Client: The target is a CpXC domain-containing protein from Clostridia, possibly just one domain of it. Where does my nanobody sit on it?

Target: MGLWGKDIARTKYVGQVYVDQLSSVKKEKETLQRIAVRCENCGNNDYYSIYETSRLFRVLNISLVQCDTVYYFSCPECNFGFKLELEEFKVLEQIALINSKYLEGHISKSEFESSLRSM

Starting nanobody: QVQLQESGGGLVQAGGSLRLSCAASGRTSSLYLMGWFRQAPGTEREFVAAINLDDGRTYYADSVKGRFTISIDKAKNTVYLQMNSLKPEDTAVYYCAADRSPHITREMDYWGQGTQVTVSS

Consultant: Mostly on a group of strands that present aromatic residues, Y51, Y72 and F80, along with the positively charged R55 and K83. The nanobody's CDR3 covers these, while CDR1 reaches the target's K6 to A9. Numbering runs sequentially along each chain, with no antibody scheme. Every structure and effect on binding here comes from a prediction model, not from measurement.

Client: Could you say whether I104T is a favourable replacement?

Consultant: No, it is predicted to be unfavourable. The binder's I104, in CDR3, makes backbone hydrogen bonds with the target's N79 and G81 and packs against N79 and F80. With threonine, no reliable pose emerges. A smaller, more polar side chain probably covers the F80 ring less well.

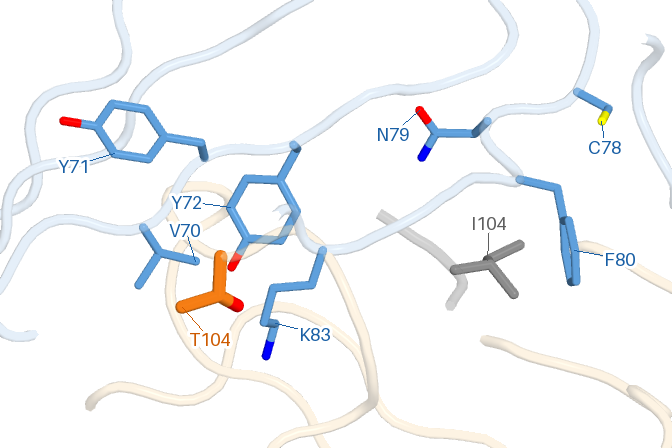
I104T overlaid on the parent's pose near target Y72, N79 and F80, with the old side chain gray, the new one orange and target residues blue. Dashes in these pictures mark polar contacts in a single prediction; the discussion ignores those that don't recur across predictions.

Client: Rate T105S with R106N as a modification.

Consultant: Harmful, going by the prediction. In the parent's CDR3, T105 only grazes the target's G81, F82 and K83, while R106 forms a salt bridge with its E40. The variant has no dependable placement. Losing the positive charge is a plausible cause, but the two replacements cannot be separated.

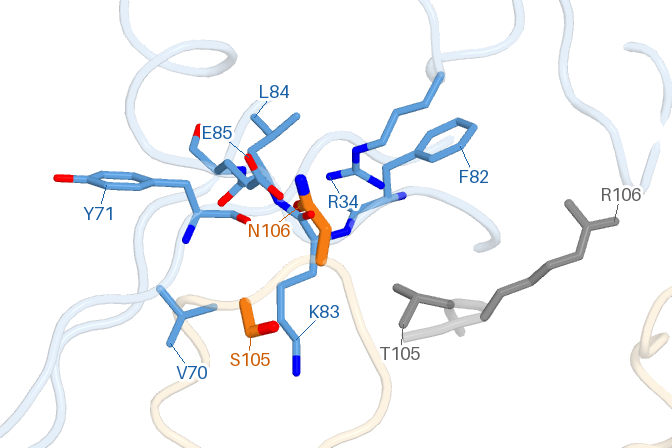
T105S and R106N overlaid on the parent's pose near target R34, F82 and K83.

Client: Tell me plainly whether I104S helps or harms.

Consultant: It harms predicted binding, and the model cannot place the variant with confidence. Serine offers even less nonpolar surface than threonine to stand in for isoleucine against the target's N79 and F80.

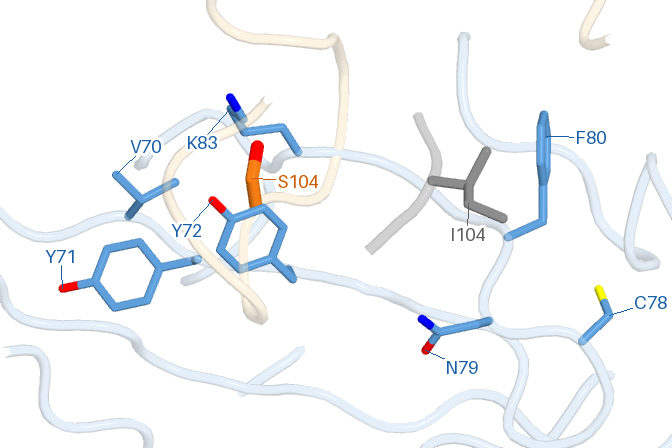
I104S overlaid on the parent's pose near target Y72, N79 and F80.

Client: Is it true that I104L would leave binding unaffected?

Consultant: No, binding is expected to drop, again without a trustworthy pose. Leucine matches isoleucine in size and greasiness but branches farther from the backbone. Taken together, these variants suggest that pairing with the target's N79 to G81 needs isoleucine's shape as well as its hydrophobicity.

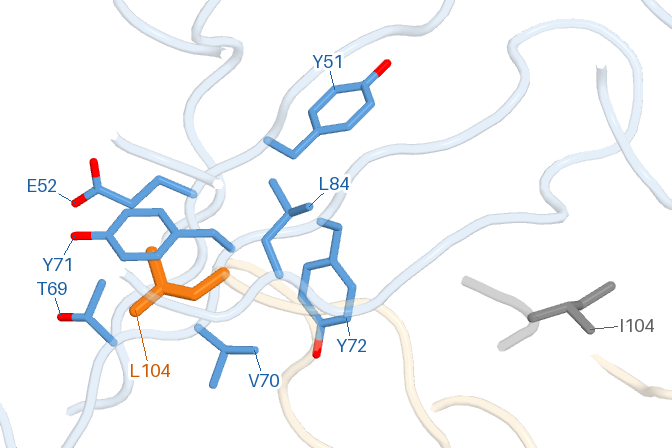
I104L overlaid on the parent's pose near target Y51, V70 and Y72.

Client: Is the variant with S30Q and S101F worth pursuing?

Consultant: No, it is predicted to bind worse. The binder's S30, in CDR1, just brushes the target's D7, while S101, in CDR3, packs on Y72 and hydrogen bonds to it. The variant finds no convincing pose. Phenylalanine loses the hydroxyl and may crowd Y72, though glutamine could also be responsible.

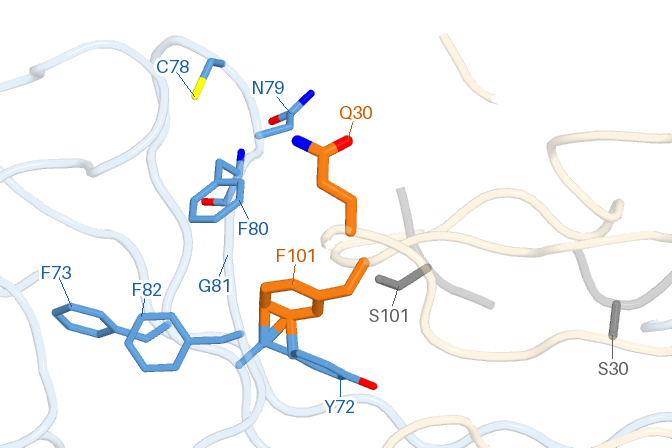
S30Q and S101F in close-up, with target Y72, N79 and F80.

Client: Would R106K be a favourable change?

Consultant: Yes, strongly favourable in the prediction, and it becomes the parent sequence. Lysine keeps arginine's salt bridge to the target's E40 and adds packing on F80. The binder's framework F47 also gains contact with N41, and its T105 with Y72, although CDR1 loses hydrogen bonds to the target's G5, K6 and D7. The slimmer charged tip may let CDR3 settle more closely.

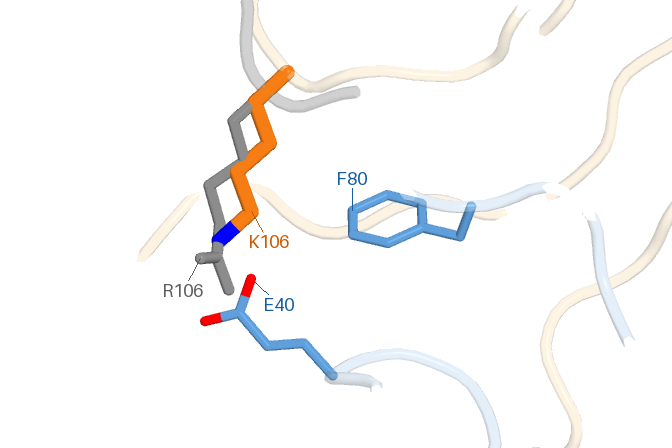
R106K with target E40 and F80.

Client: How do you rate R100E?

Consultant: Harmful, most likely, according to the model. The binder's R100, in CDR3, packs against the target's R55 despite their like charges. Glutamate forms salt bridges with both R55 and K6, but the binder's Y32 loses contact with I8 and its F47 with N41. Better charge pairing on paper does not ensure a better interface.

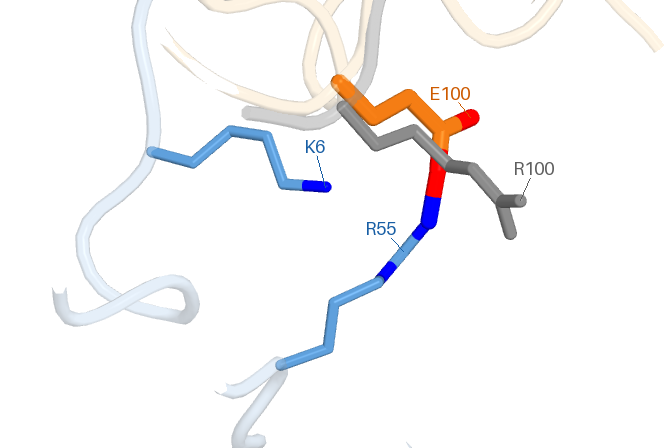
R100E with target K6 and R55.

Client: Plainly, does R100D help or harm?

Consultant: It harms, by the same prediction. Aspartate packs on the target's R55 and forms a salt bridge with it, and the binder's D99 gains one with K83, yet Y32 again leaves the target's I8. The contacts don't fully explain why both acids fare worse than arginine.

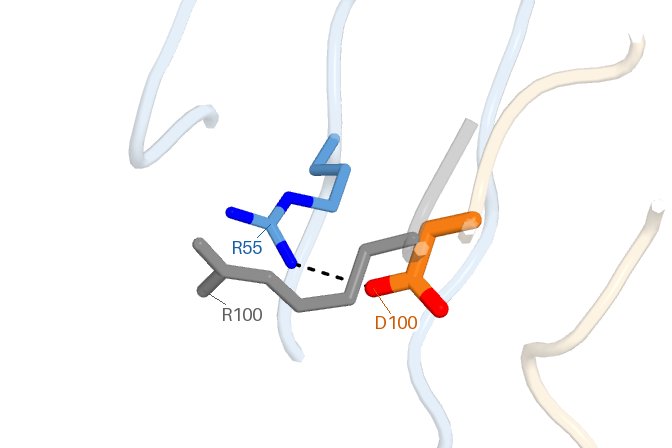
R100D with target R55.

Client: Would D99E leave binding unaffected?

Consultant: No, predicted binding falls sharply. In this parent, CDR3's D99 only lightly touches the target's Y72 and K83, yet glutamate leaves no reliable pose. The charge is unchanged, so the extra length may misplace the carboxylate or disturb the loop.

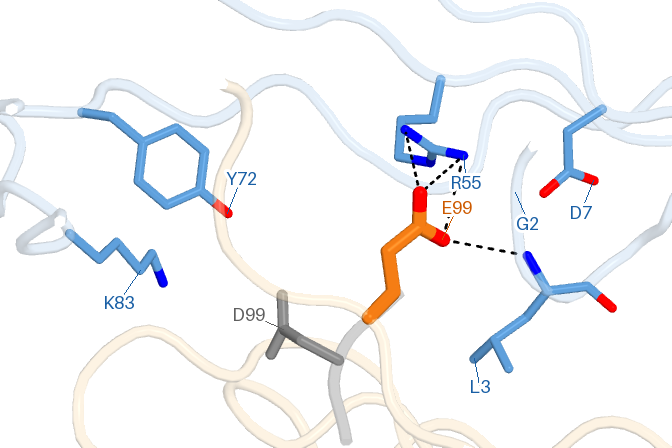
D99E with target R55, Y72 and K83.

Client: Is T105P worth pursuing?

Consultant: No, it is expected to bind far worse. The binder's T105 now rests against the target's Y72, G81, F82 and K83, and the proline variant cannot be placed confidently. Proline restricts the backbone and removes its amide hydrogen, which could upset the strand pairing next door at I104.

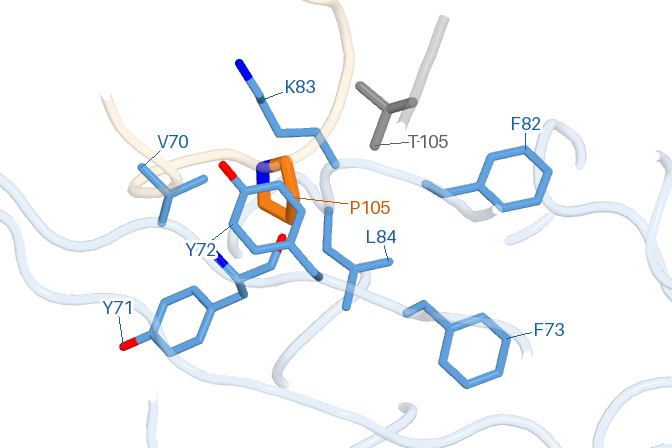
T105P overlaid on the parent's pose near target Y72, F82 and K83.

Client: Could you say whether L31F is favourable?

Consultant: No, it is computed to be highly unfavourable, with no dependable pose. The binder's L31, in CDR1, has no lasting contact with the target in this parent, so the contacts offer no explanation. The ring might alter the loop's own shape.

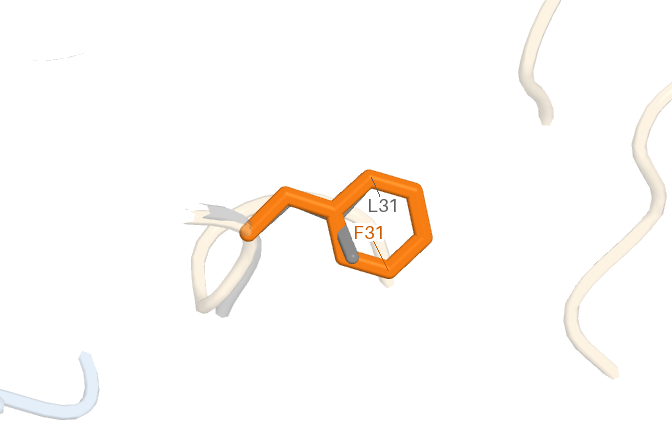
L31F overlaid on the parent's pose, with no target residue close enough to draw.

Client: Rate S101T for me.

Consultant: Harmful, the model suggests. Threonine keeps serine's hydrogen bond and packing with the target's Y72, and adds contact with T53 and R55. More contact brings no benefit here, perhaps because this part of CDR3 accommodates extra bulk poorly.

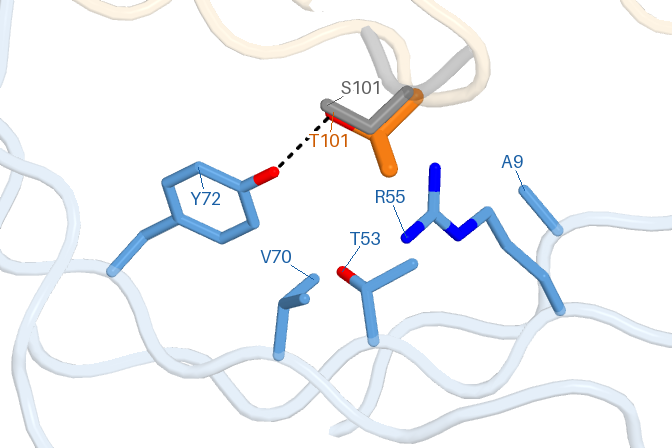
S101T with target T53, R55 and Y72.

Client: Does S30N help or harm?

Consultant: It harms predicted binding considerably. Asparagine lies against the target's D7, as serine does in this parent, but the pose shifts. In CDR3, T105 loses its packing on the target's K83, and D109 its salt bridge with R55. The cost seems to fall away from the replacement itself.

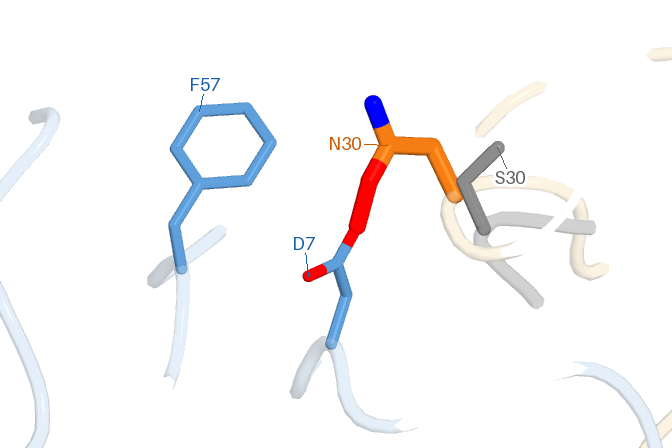
S30N with target D7 and F57.

Client: Is it true that T105D would make no difference?

Consultant: No, a large drop is predicted, and no convincing pose remains. Threonine packs along the target's Y72 and G81 to K83. Aspartate probably suits that snug, partly aromatic setting poorly, even with the positive K83 nearby.

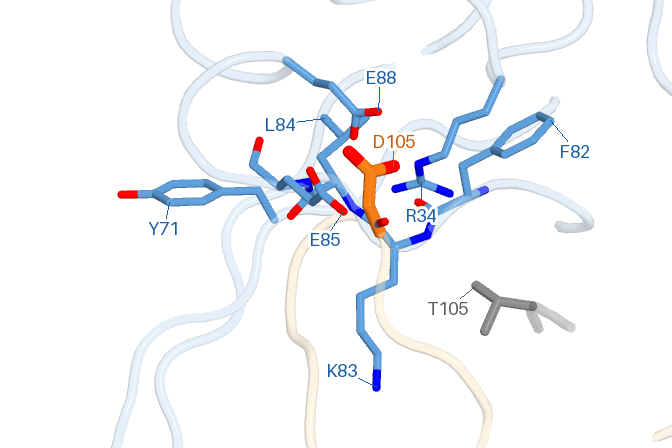
T105D overlaid on the parent's pose near target R34, F82, K83 and E85.

Client: Is S101G with H103F worth pursuing?

Consultant: Yes, it is predicted to bind better, and both replacements enter the parent sequence. In CDR3, H103 packs on the target's Y51 and Y72 and hydrogen bonds to T53. Phenylalanine gives up that bond but packs on T11, Y51, Y72 and S74, a plausible home for a nonpolar ring. Glycine loses serine's hydrogen bond and hardly touches Y72, while the binder's D99 gains a hydrogen bond to Y72 and a salt bridge with K83. Binder contacts with I8, N41 and R55 are lost. Neither replacement can take the credit alone.

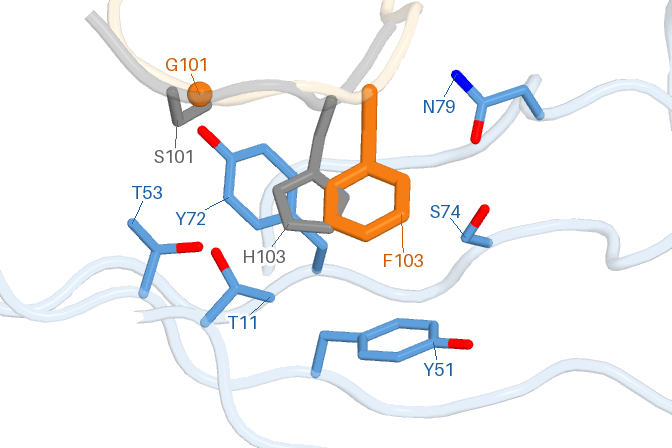
S101G and H103F with target T11, Y51, Y72 and S74.

Client: Is Y32Q a favourable change?

Consultant: Yes, favourable in the model, so it joins the parent sequence. The binder's Y32, in CDR1, packs on the target's A9. Glutamine keeps that contact, and its flexible amide adds a hydrogen bond to T11. The pose shifts: the binder's S29 bonds to the backbone of D7, S30 meets R55 and R100 meets T53, while T105 loses packing on Y72, G81 and F82. Better anchoring of CDR1 seems to outweigh that loss.

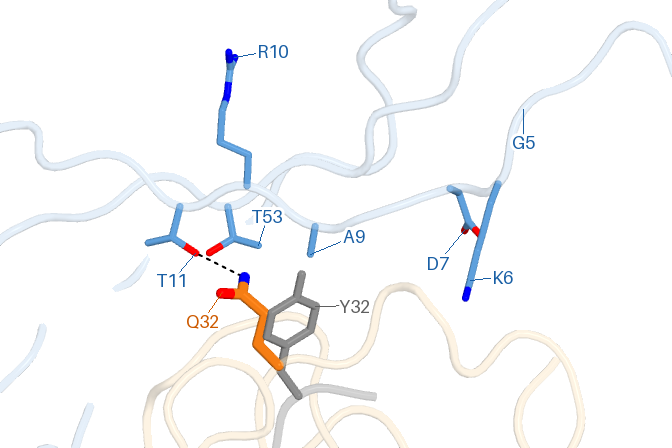
Y32Q with target A9, R10 and T11.

Client: Rate F103E together with D109N.

Consultant: Very harmful, as predicted. Glutamate still touches the target's Y72 and hydrogen bonds to S74 and N79, but loses phenylalanine's packing on Y51. Asparagine at CDR3 position 109 gives up the salt bridge with K83. The pose moves, restoring T105's packing but costing CDR1 contacts with D7, A9 and R55. Either replacement, or both, could be responsible.

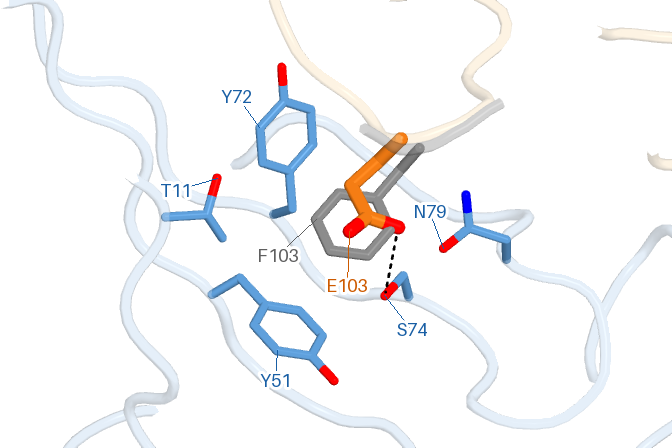
F103E with target Y51, Y72, S74 and N79.

Client: Tell me plainly whether D99L helps or harms.

Consultant: It harms predicted binding severely, leaving no reliable pose. The binder's D99 now hydrogen bonds to the target's Y72 and pairs with K83, and a leucine side chain can do neither. Since glutamate also fares badly, this position appears to need both the charge and the short reach.

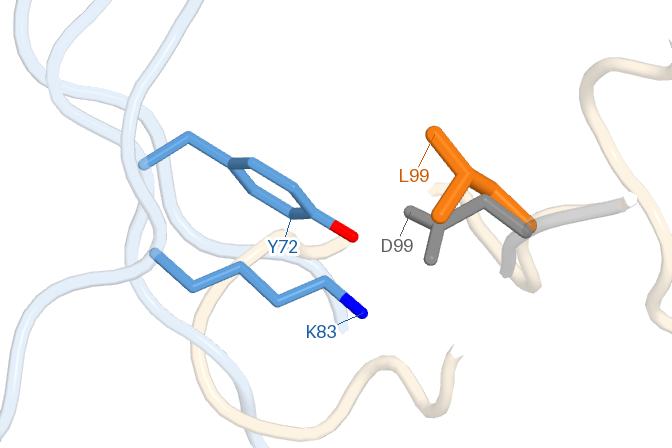
D99L overlaid on the parent's pose near target Y72 and K83.

Client: Which design comes out best overall?

Consultant: The one carrying Y32Q, S101G, H103F and R106K. It has a confidently modelled interface and is predicted to bind far better than the start.

Final nanobody: QVQLQESGGGLVQAGGSLRLSCAASGRTSSLQLMGWFRQAPGTEREFVAAINLDDGRTYYADSVKGRFTISIDKAKNTVYLQMNSLKPEDTAVYYCAADRGPFITKEMDYWGQGTQVTVSS

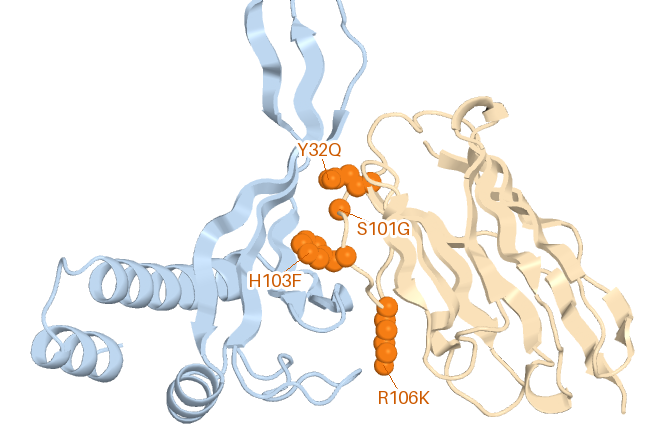
The whole final complex, with the target pale blue, the binder pale orange and side chains that differ from the start as orange spheres.

Client: What does this target want from a binder?

Consultant: The predictions favor a CDR3 that pairs its backbone with the target's N79 to G81, with isoleucine at 104 against F80 and threonine at 105. They favor phenylalanine at 103 against Y51 and Y72, together with glycine at 101, and a short acid at 99 for Y72 and K83. D109 also pairs with K83, though its role is not isolated. Lysine is preferred at 106, even though its contacts with E40 and F80 do not persist in the final model. In CDR1, glutamine at 32 reaches the target's T11.

They disfavor acids at 100 despite the target's nearby R55, proline or aspartate at 105, and probably extra bulk at 30, 31 and 101. Even conservative replacements at 99 and 104 lower predicted binding, so shape seems to matter there as much as chemistry.